The target is a DUF5655 domain-containing protein from Actinomycetes.

Target sequence: MSESADDAIAAFFAGKPHSLEIFTVLRELIAANGPAELSVASQIGFGRARKFAWVSLYNISGRNPEGTVQIMLAIDREIAGPPVYRVNQVGRARWNHLVVVHSLAEAHDPELADLIAAAYRFGAK

Starting antibody Fv, numbered sequentially along each chain: VH: QVQLVQSGAEVKKPGSSVKVSCKASGGTLTRSLISWVRQAPGQGLEYLGWIIINNGIAKYNEKFKGRVTITADKSTSTAYMELSSLRSEDTAVYYCARSDYSLTKGFSYLEYWGQGTMVTVSS VL: DVVMTQSPLSLPVTLGQPASISCRSSQSLLFSDGNTYLYWFQQRPGQSPRRLIYKNGNRDSGVPDRFSGSGSGTDFTLKISRVEAEDVGVYYCMQSIDFPFTFGQGTKLEIK

This is the structural model for those sequences.
Amino acid sequence: MSESADDAIAAFFAGKPHSLEIFTVLRELIAANGPAELSVASQIGFGRARKFAWVSLYNISGRNPEGTVQIMLAIDREIAGPPVYRVNQVGRARWNHLVVVHSLAEAHDPELADLIAAAYRFGAK
Amino acid sequence: QVQLVQSGAEVKKPGSSVKVSCKASGGTLTRSLISWVRQAPGQGLEYLGWIIINNGIAKYNEKFKGRVTITADKSTSTAYMELSSLRSEDTAVYYCARSDYSLTKGFSYLEYWGQGTMVTVSS
Amino acid sequence: DVVMTQSPLSLPVTLGQPASISCRSSQSLLFSDGNTYLYWFQQRPGQSPRRLIYKNGNRDSGVPDRFSGSGSGTDFTLKISRVEAEDVGVYYCMQSIDFPFTFGQGTKLEIK
């Protein structure tokens, strides 16, 4: 992880300290599975052999307060129910799972950690 | 001056449970991952799982899922590993090990180790 | 799971001579960030493991410079340039490229 990537993350969350706090937990959860390549653009992407997670601040409903972070998780199967907000099949063996994280309590949800682990495995292939 | 201090040796009967503690101190504890690793007598090292003390999120080696429970008390900076339905082959030294996280480098895996806790399972 | 295979399992060495321990992984430990997620641990008799080498070639603080790690992809070597009496123990390689993290079987180094 380079110093320029850290600067890009800081810029991405400028003026949004609660969202940055949530992102830091998500980044830690991803890293606990093993290495992942981080890229910062309009979203923050995480990849291994392929990308498996995308973090964004886009406000889907227009009503999310500061401190909301979205994470999209690519997994090779459909996993329905909380904390998944929306799931869409985007390939034969790929479902994109959207989770909207509103607080540190939600970032600490063990079900979210399980989804992240599943996406990390998806990223291997 | 990172330290990991584990609870004392245990002798247990088959079918019972054991809970080993690991108290972490020193350094920046807010983003520490505590791993549990065991070593049967004369054998190698086997990874059981980890916990992040700050948030209590744990992950298990699938081999031990259902029998191992890893928890933490962040107010005392202590992680716990509980192994249930003990068998004679669970006789081992159980180690905790600490991996600290930095934003620039990720986790520094298994950098610091506890002194180990001998668990003996016998009739 | 990534399988880690060490050789030799037993390594008798004369004091002052070099020692070399091999570790092979069932998949590449090189990641796209340029790092190789391979670690070496030393366990002296009656003691806890101690990390010697992280990410293939990096010595931990306080580890003597006679220890070095090298290798690439799936084949790795821990070298001790000149074995001392305190080096007696079991050496383990480990990978952190994919969970669960896994260790080699160990190489017992003895002075003959």

Every structure and effect reported here comes from a computed prediction of the interface, not from measurement.

For the first mutant, heavy Phe107→Lys, predicted binding to the target is far lower. In the starting design, our first template, this CDR-H3 ring lies against target Glu28, Ala31 and Ala32. With lysine, the binder cannot be placed reliably. A positive charge near Glu28 may look attractive, but it is probably a poor exchange for a ring covering the alanines.

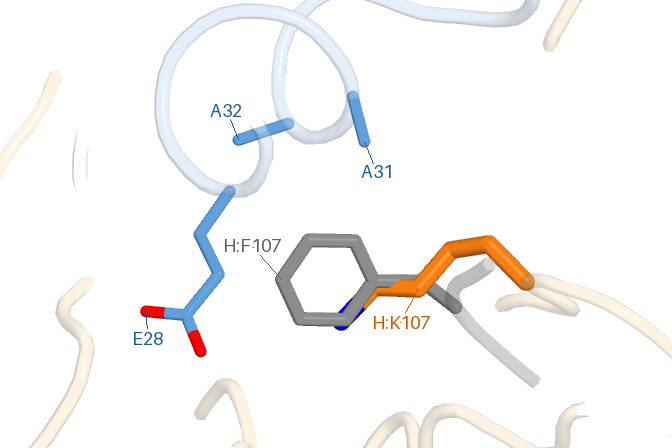
Heavy Phe107→Lys, with the old side chain in gray, the new one in orange and target Glu28, Ala31 and Ala32 in blue. Here and below, any dashes link polar atoms that lie close in one sampled model; the text goes by what most predictions agree on, which may be fewer bonds.

Heavy Tyr101→Arg makes the antibody a much worse binder in the prediction. This tyrosine, also in CDR-H3, rests on target Glu28, whereas the arginine mutant has no dependable pose. Arginine could in principle pair with the glutamate, so the result suggests that ring packing matters more here than charge.

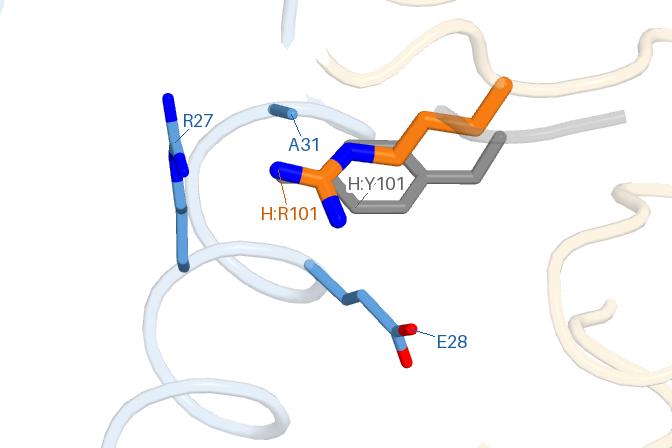
Heavy Tyr101→Arg beside target Arg27, Glu28 and Ala31.

With heavy Ile57→Arg/Phe107→His, modelled binding deteriorates sharply against the template. Heavy Ile57 in CDR-H2 touches target Leu29 and His108, while heavy Phe107 covers target Glu28, Ala31 and Ala32. The new side chains cannot be located with confidence. Both mutations make a hydrophobic contact more polar, and either could be responsible.

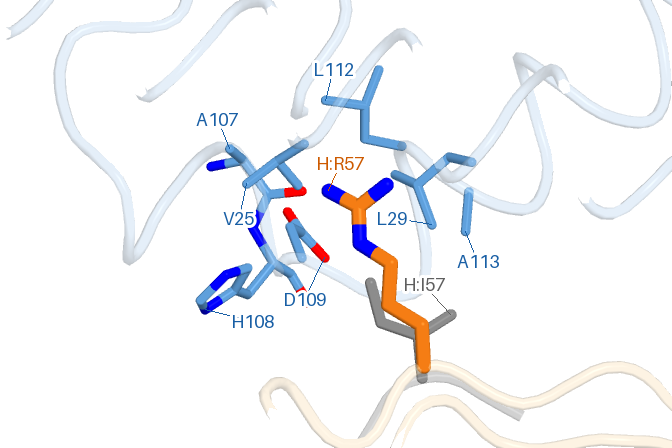
Heavy Ile57→Arg, with the mutant laid onto the template's pose, near target Leu29, His108 and Ala113.

When it comes to heavy Thr104→Ser, predicted binding stays about where it was. This CDR-H3 threonine only grazes target Met1 and Asp6, and serine similarly brushes Ser2 and Asp6. The threonine's methyl group seems to contribute little in this template, which remains unchanged.

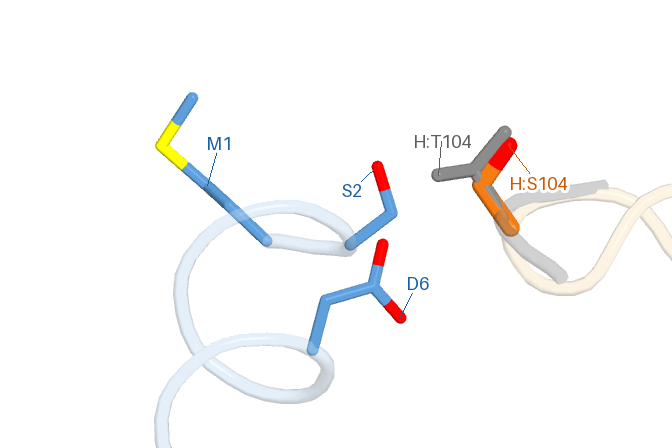
Heavy Thr104→Ser near target Met1, Ser2 and Asp6.

If the template instead receives heavy Thr104→Asp, it is expected to bind about as strongly. The faint contacts with target Met1 and Asp6 give way to no consistent contact, and heavy Arg31 loses its salt bridge to target Glu28. The contacts do not explain why that loss has so little effect. Threonine stays.

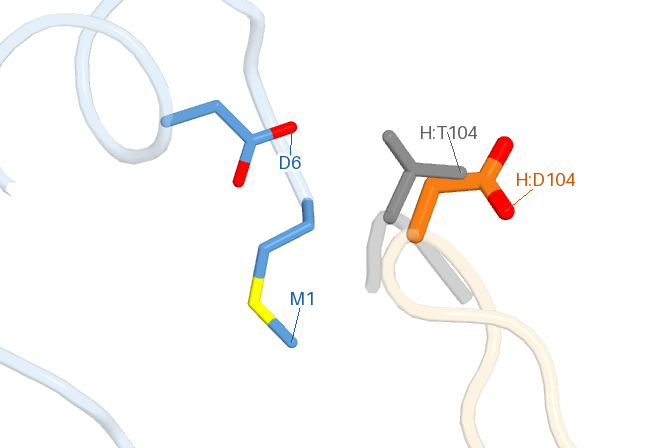
Heavy Thr104→Asp near target Met1 and Asp6.

For heavy Tyr101→Leu, computed binding is far lower. Where tyrosine leans on target Glu28, leucine leaves the binder's placement uncertain. Hydrophobicity alone appears insufficient: like arginine, leucine lacks a flat aromatic ring.

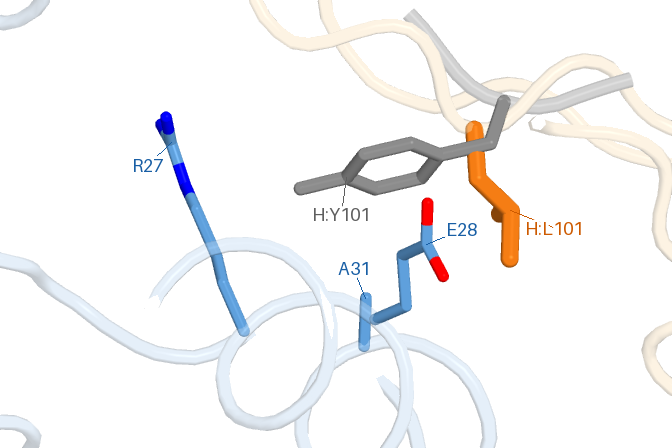
Heavy Tyr101→Leu beside target Arg27, Glu28 and Ala31.

The pair heavy Trp50→Tyr/Phe107→Val makes predicted binding much worse. Heavy Trp50 in CDR-H2 sits against target Ala32 and hydrogen-bonds to its backbone, and heavy Phe107 covers the same alanine along with Glu28 and Ala31. The mutant yields no trustworthy pose. Shrinking both side chains may leave this patch poorly covered, though their effects cannot be separated.

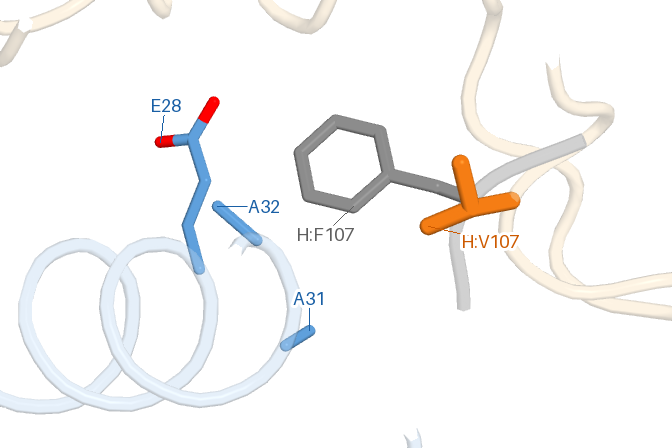
Heavy Phe107→Val, with the mutant laid onto the template's pose, beside target Glu28, Ala31 and Ala32.

With heavy Ser32→Tyr, modelled binding improves over the template. The CDR-H1 serine has no consistent target contact, and tyrosine only just reaches target Glu28. So faint a contact hardly explains the gain, although the ring might help support the neighbouring loops. This mutant becomes the template.

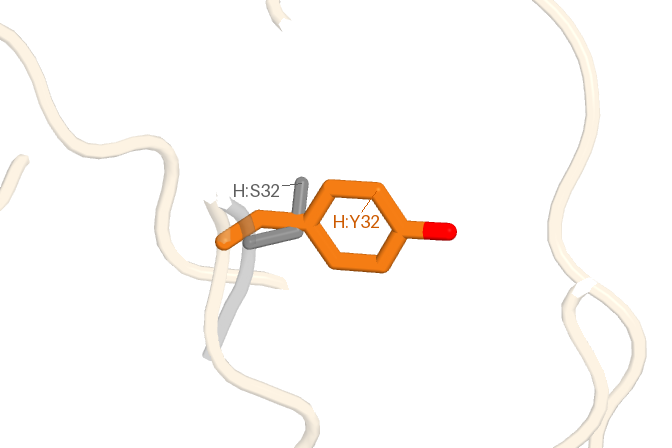
Heavy Ser32→Tyr, with no target residue close enough to be drawn.

Turning to light Phe31→Asn, predicted binding gets much worse. The CDR-L1 phenylalanine spans target Pro35, Ala36, Glu37 and Arg48, while asparagine keeps only Pro35. A small polar amide probably cannot replace the broad surface of the ring, so phenylalanine is retained.

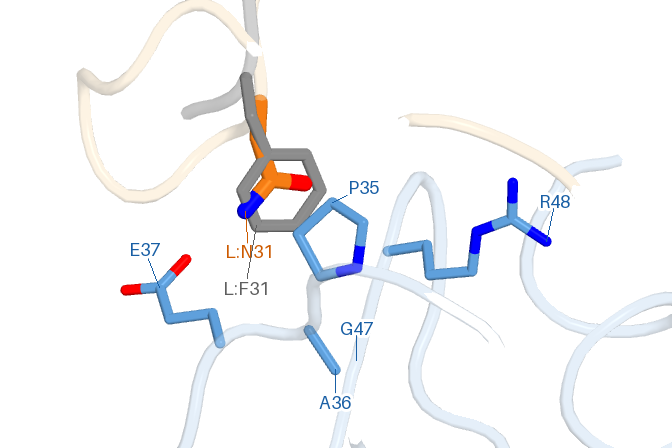
Light Phe31→Asn among target Pro35, Ala36, Glu37, Gly47 and Arg48.

If the template receives heavy Tyr101→Phe, it is predicted to bind far more strongly. Tyrosine contacts target Glu28, whereas phenylalanine also lies against Arg27 and Ala31. Further along CDR-H3, heavy Leu103 gains packing with target Phe23, and heavy Thr104 with target Ala5 and Asp6. Some contacts disappear: heavy Ile57 with target His108, light Ile97 with target Pro35, and the hydrogen bond from light Ser32 to target Glu37.

Unlike arginine and leucine, phenylalanine preserves the ring. Removing just the hydroxyl, which is costly to bury without a partner, plausibly lets the loop settle closer to the target helix. The mutation joins heavy Tyr32 in the template.

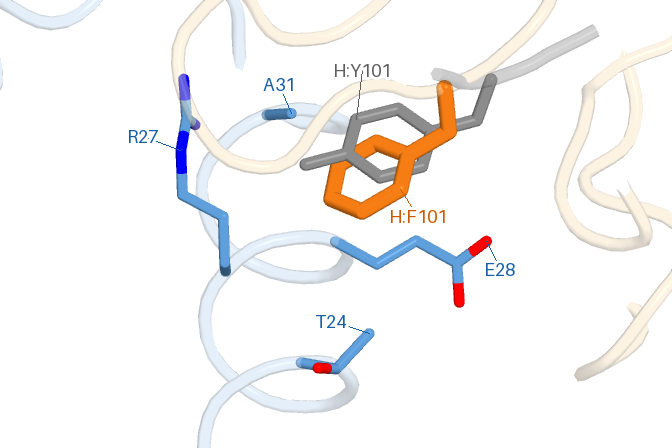
Heavy Tyr101→Phe beside target Thr24, Arg27, Glu28 and Ala31.

For heavy Phe107→Ile, computed binding is far lower. In the current template the ring meets target Glu28 and Ala31; isoleucine meets Ala31 and Ala32, and heavy Thr104 loses target Ala5. Heavy Ile57 regains target His108, and hydrogen bonds form from heavy Lys59 to target Asn33 and from light Ser32 to target Glu37, but these do not compensate. The site seems to need phenylalanine's shape as well as its hydrophobicity, and the template keeps it.

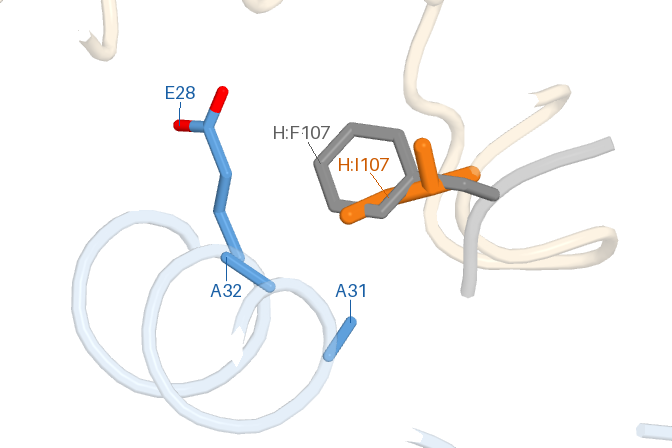
Heavy Phe107→Ile beside target Glu28, Ala31 and Ala32.

Heavy Asn55→Thr/Tyr109→Trp makes the antibody a better predicted binder. In CDR-H2, asparagine only skims target Glu28 and Leu29, while threonine packs against His108. In CDR-H3, tyrosine grazes target Ala31, while the larger tryptophan rests on Ala32. Hydrogen bonds also appear from heavy Trp50 to the target Ala32 backbone, heavy Lys59 to target Asn33, and light Ser32 to target Glu37. Firmer packing may underlie the gain, but neither mutation can be credited alone. Both enter the template.

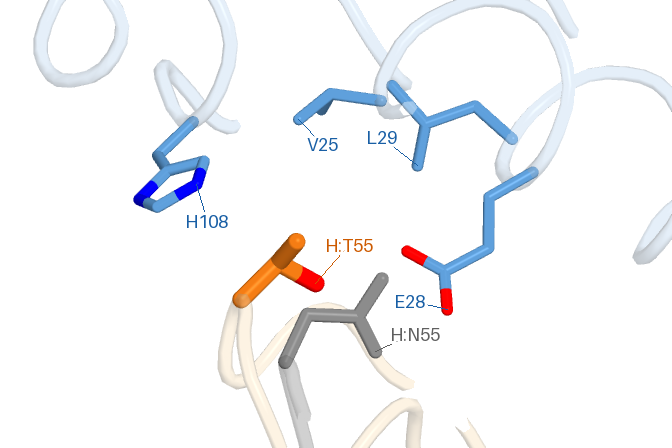
Heavy Asn55→Thr near target Val25, Glu28, Leu29 and His108.

With heavy Lys59→His, modelled binding deteriorates relative to the template. The CDR-H2 lysine hydrogen-bonds to target Asn33, whereas histidine finds no lasting partner on the target. It is probably too short to bridge the gap, and lysine stays.

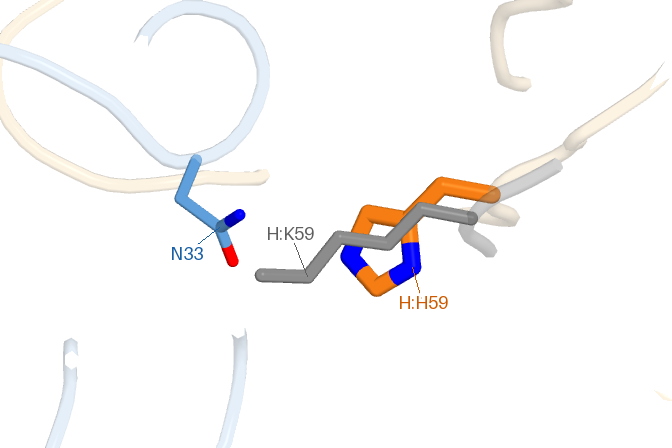
Heavy Lys59→His near target Asn33.

As for heavy Thr104→Arg/Phe107→Asn, predicted binding gets much worse. Heavy Thr104 now nestles against target Ala5 and Asp6, hydrogen-bonds to Asp6, and uses its backbone to bond with Arg27. Arginine makes only a backbone hydrogen bond to target Ser2. At heavy position 107, packing across target Glu28, Ala31 and Ala32 dwindles to a brush with Ala31.

Heavy Phe101 also loses target Arg27 and Ala31, and heavy Ile52 loses target Glu28, although heavy Ile57 gains packing with target His108 and light Ser32 with target Glu37. Earlier mutants suggest that losing heavy Phe107 could be enough, but the arginine's share is unknown. Neither mutation is kept.

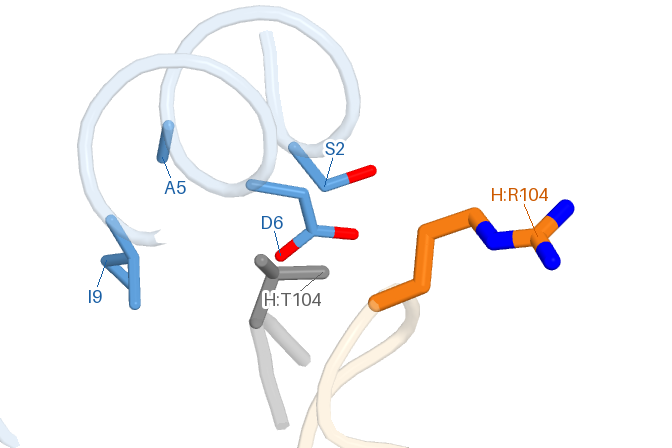
Heavy Thr104→Arg near target Ser2, Ala5, Asp6 and Ile9.

The best design overall carries heavy Ser32→Tyr/Asn55→Thr/Tyr101→Phe/Tyr109→Trp. It has a confidently modelled interface and is predicted to bind far better than the start.

Final sequence: VH: QVQLVQSGAEVKKPGSSVKVSCKASGGTLTRYLISWVRQAPGQGLEYLGWIIINTGIAKYNEKFKGRVTITADKSTSTAYMELSSLRSEDTAVYYCARSDFSLTKGFSWLEYWGQGTMVTVSS VL: DVVMTQSPLSLPVTLGQPASISCRSSQSLLFSDGNTYLYWFQQRPGQSPRRLIYKNGNRDSGVPDRFSGSGSGTDFTLKISRVEAEDVGVYYCMQSIDFPFTFGQGTKLEIK

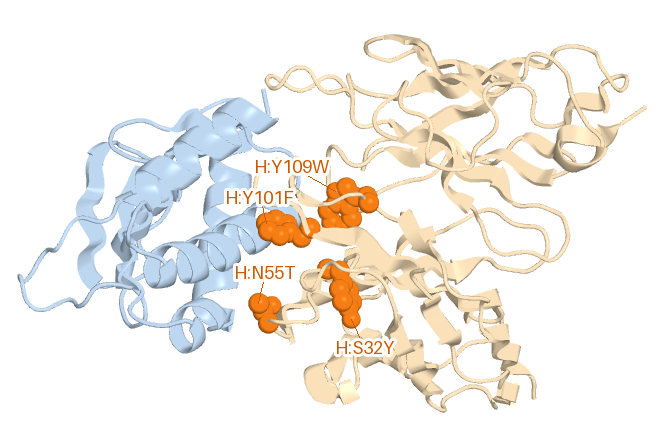
The whole final complex, with the target in pale blue, the binder in pale orange and side chains that differ from the start as orange spheres.

The predictions favor a binder that covers the target helix from Arg27 to Ala32 with aromatic rings: phenylalanine at heavy 101 and 107, supported by heavy Trp50. Heavy Trp109 and Thr55 are favored as a pair, and tyrosine is preferred to serine at heavy 32 despite little direct contact. Light Phe31 supplies another broad ring over target Pro35 to Glu37 and Arg48.

Around these rings, heavy 59 favors a long hydrogen-bond donor, lysine, that reaches target Asn33. The final model also places heavy Leu103 and Ile57 against largely hydrophobic patches, heavy Arg31 in a salt bridge with target Glu28, and the small polar heavy Thr104 against target Asp6. Serine and aspartate are tolerated at heavy 104 in the starting design, where that position is scarcely engaged.

Above all, the predictions argue against trading the key rings for charged, small polar or aliphatic side chains, even where a nearby target charge seems to invite a salt bridge.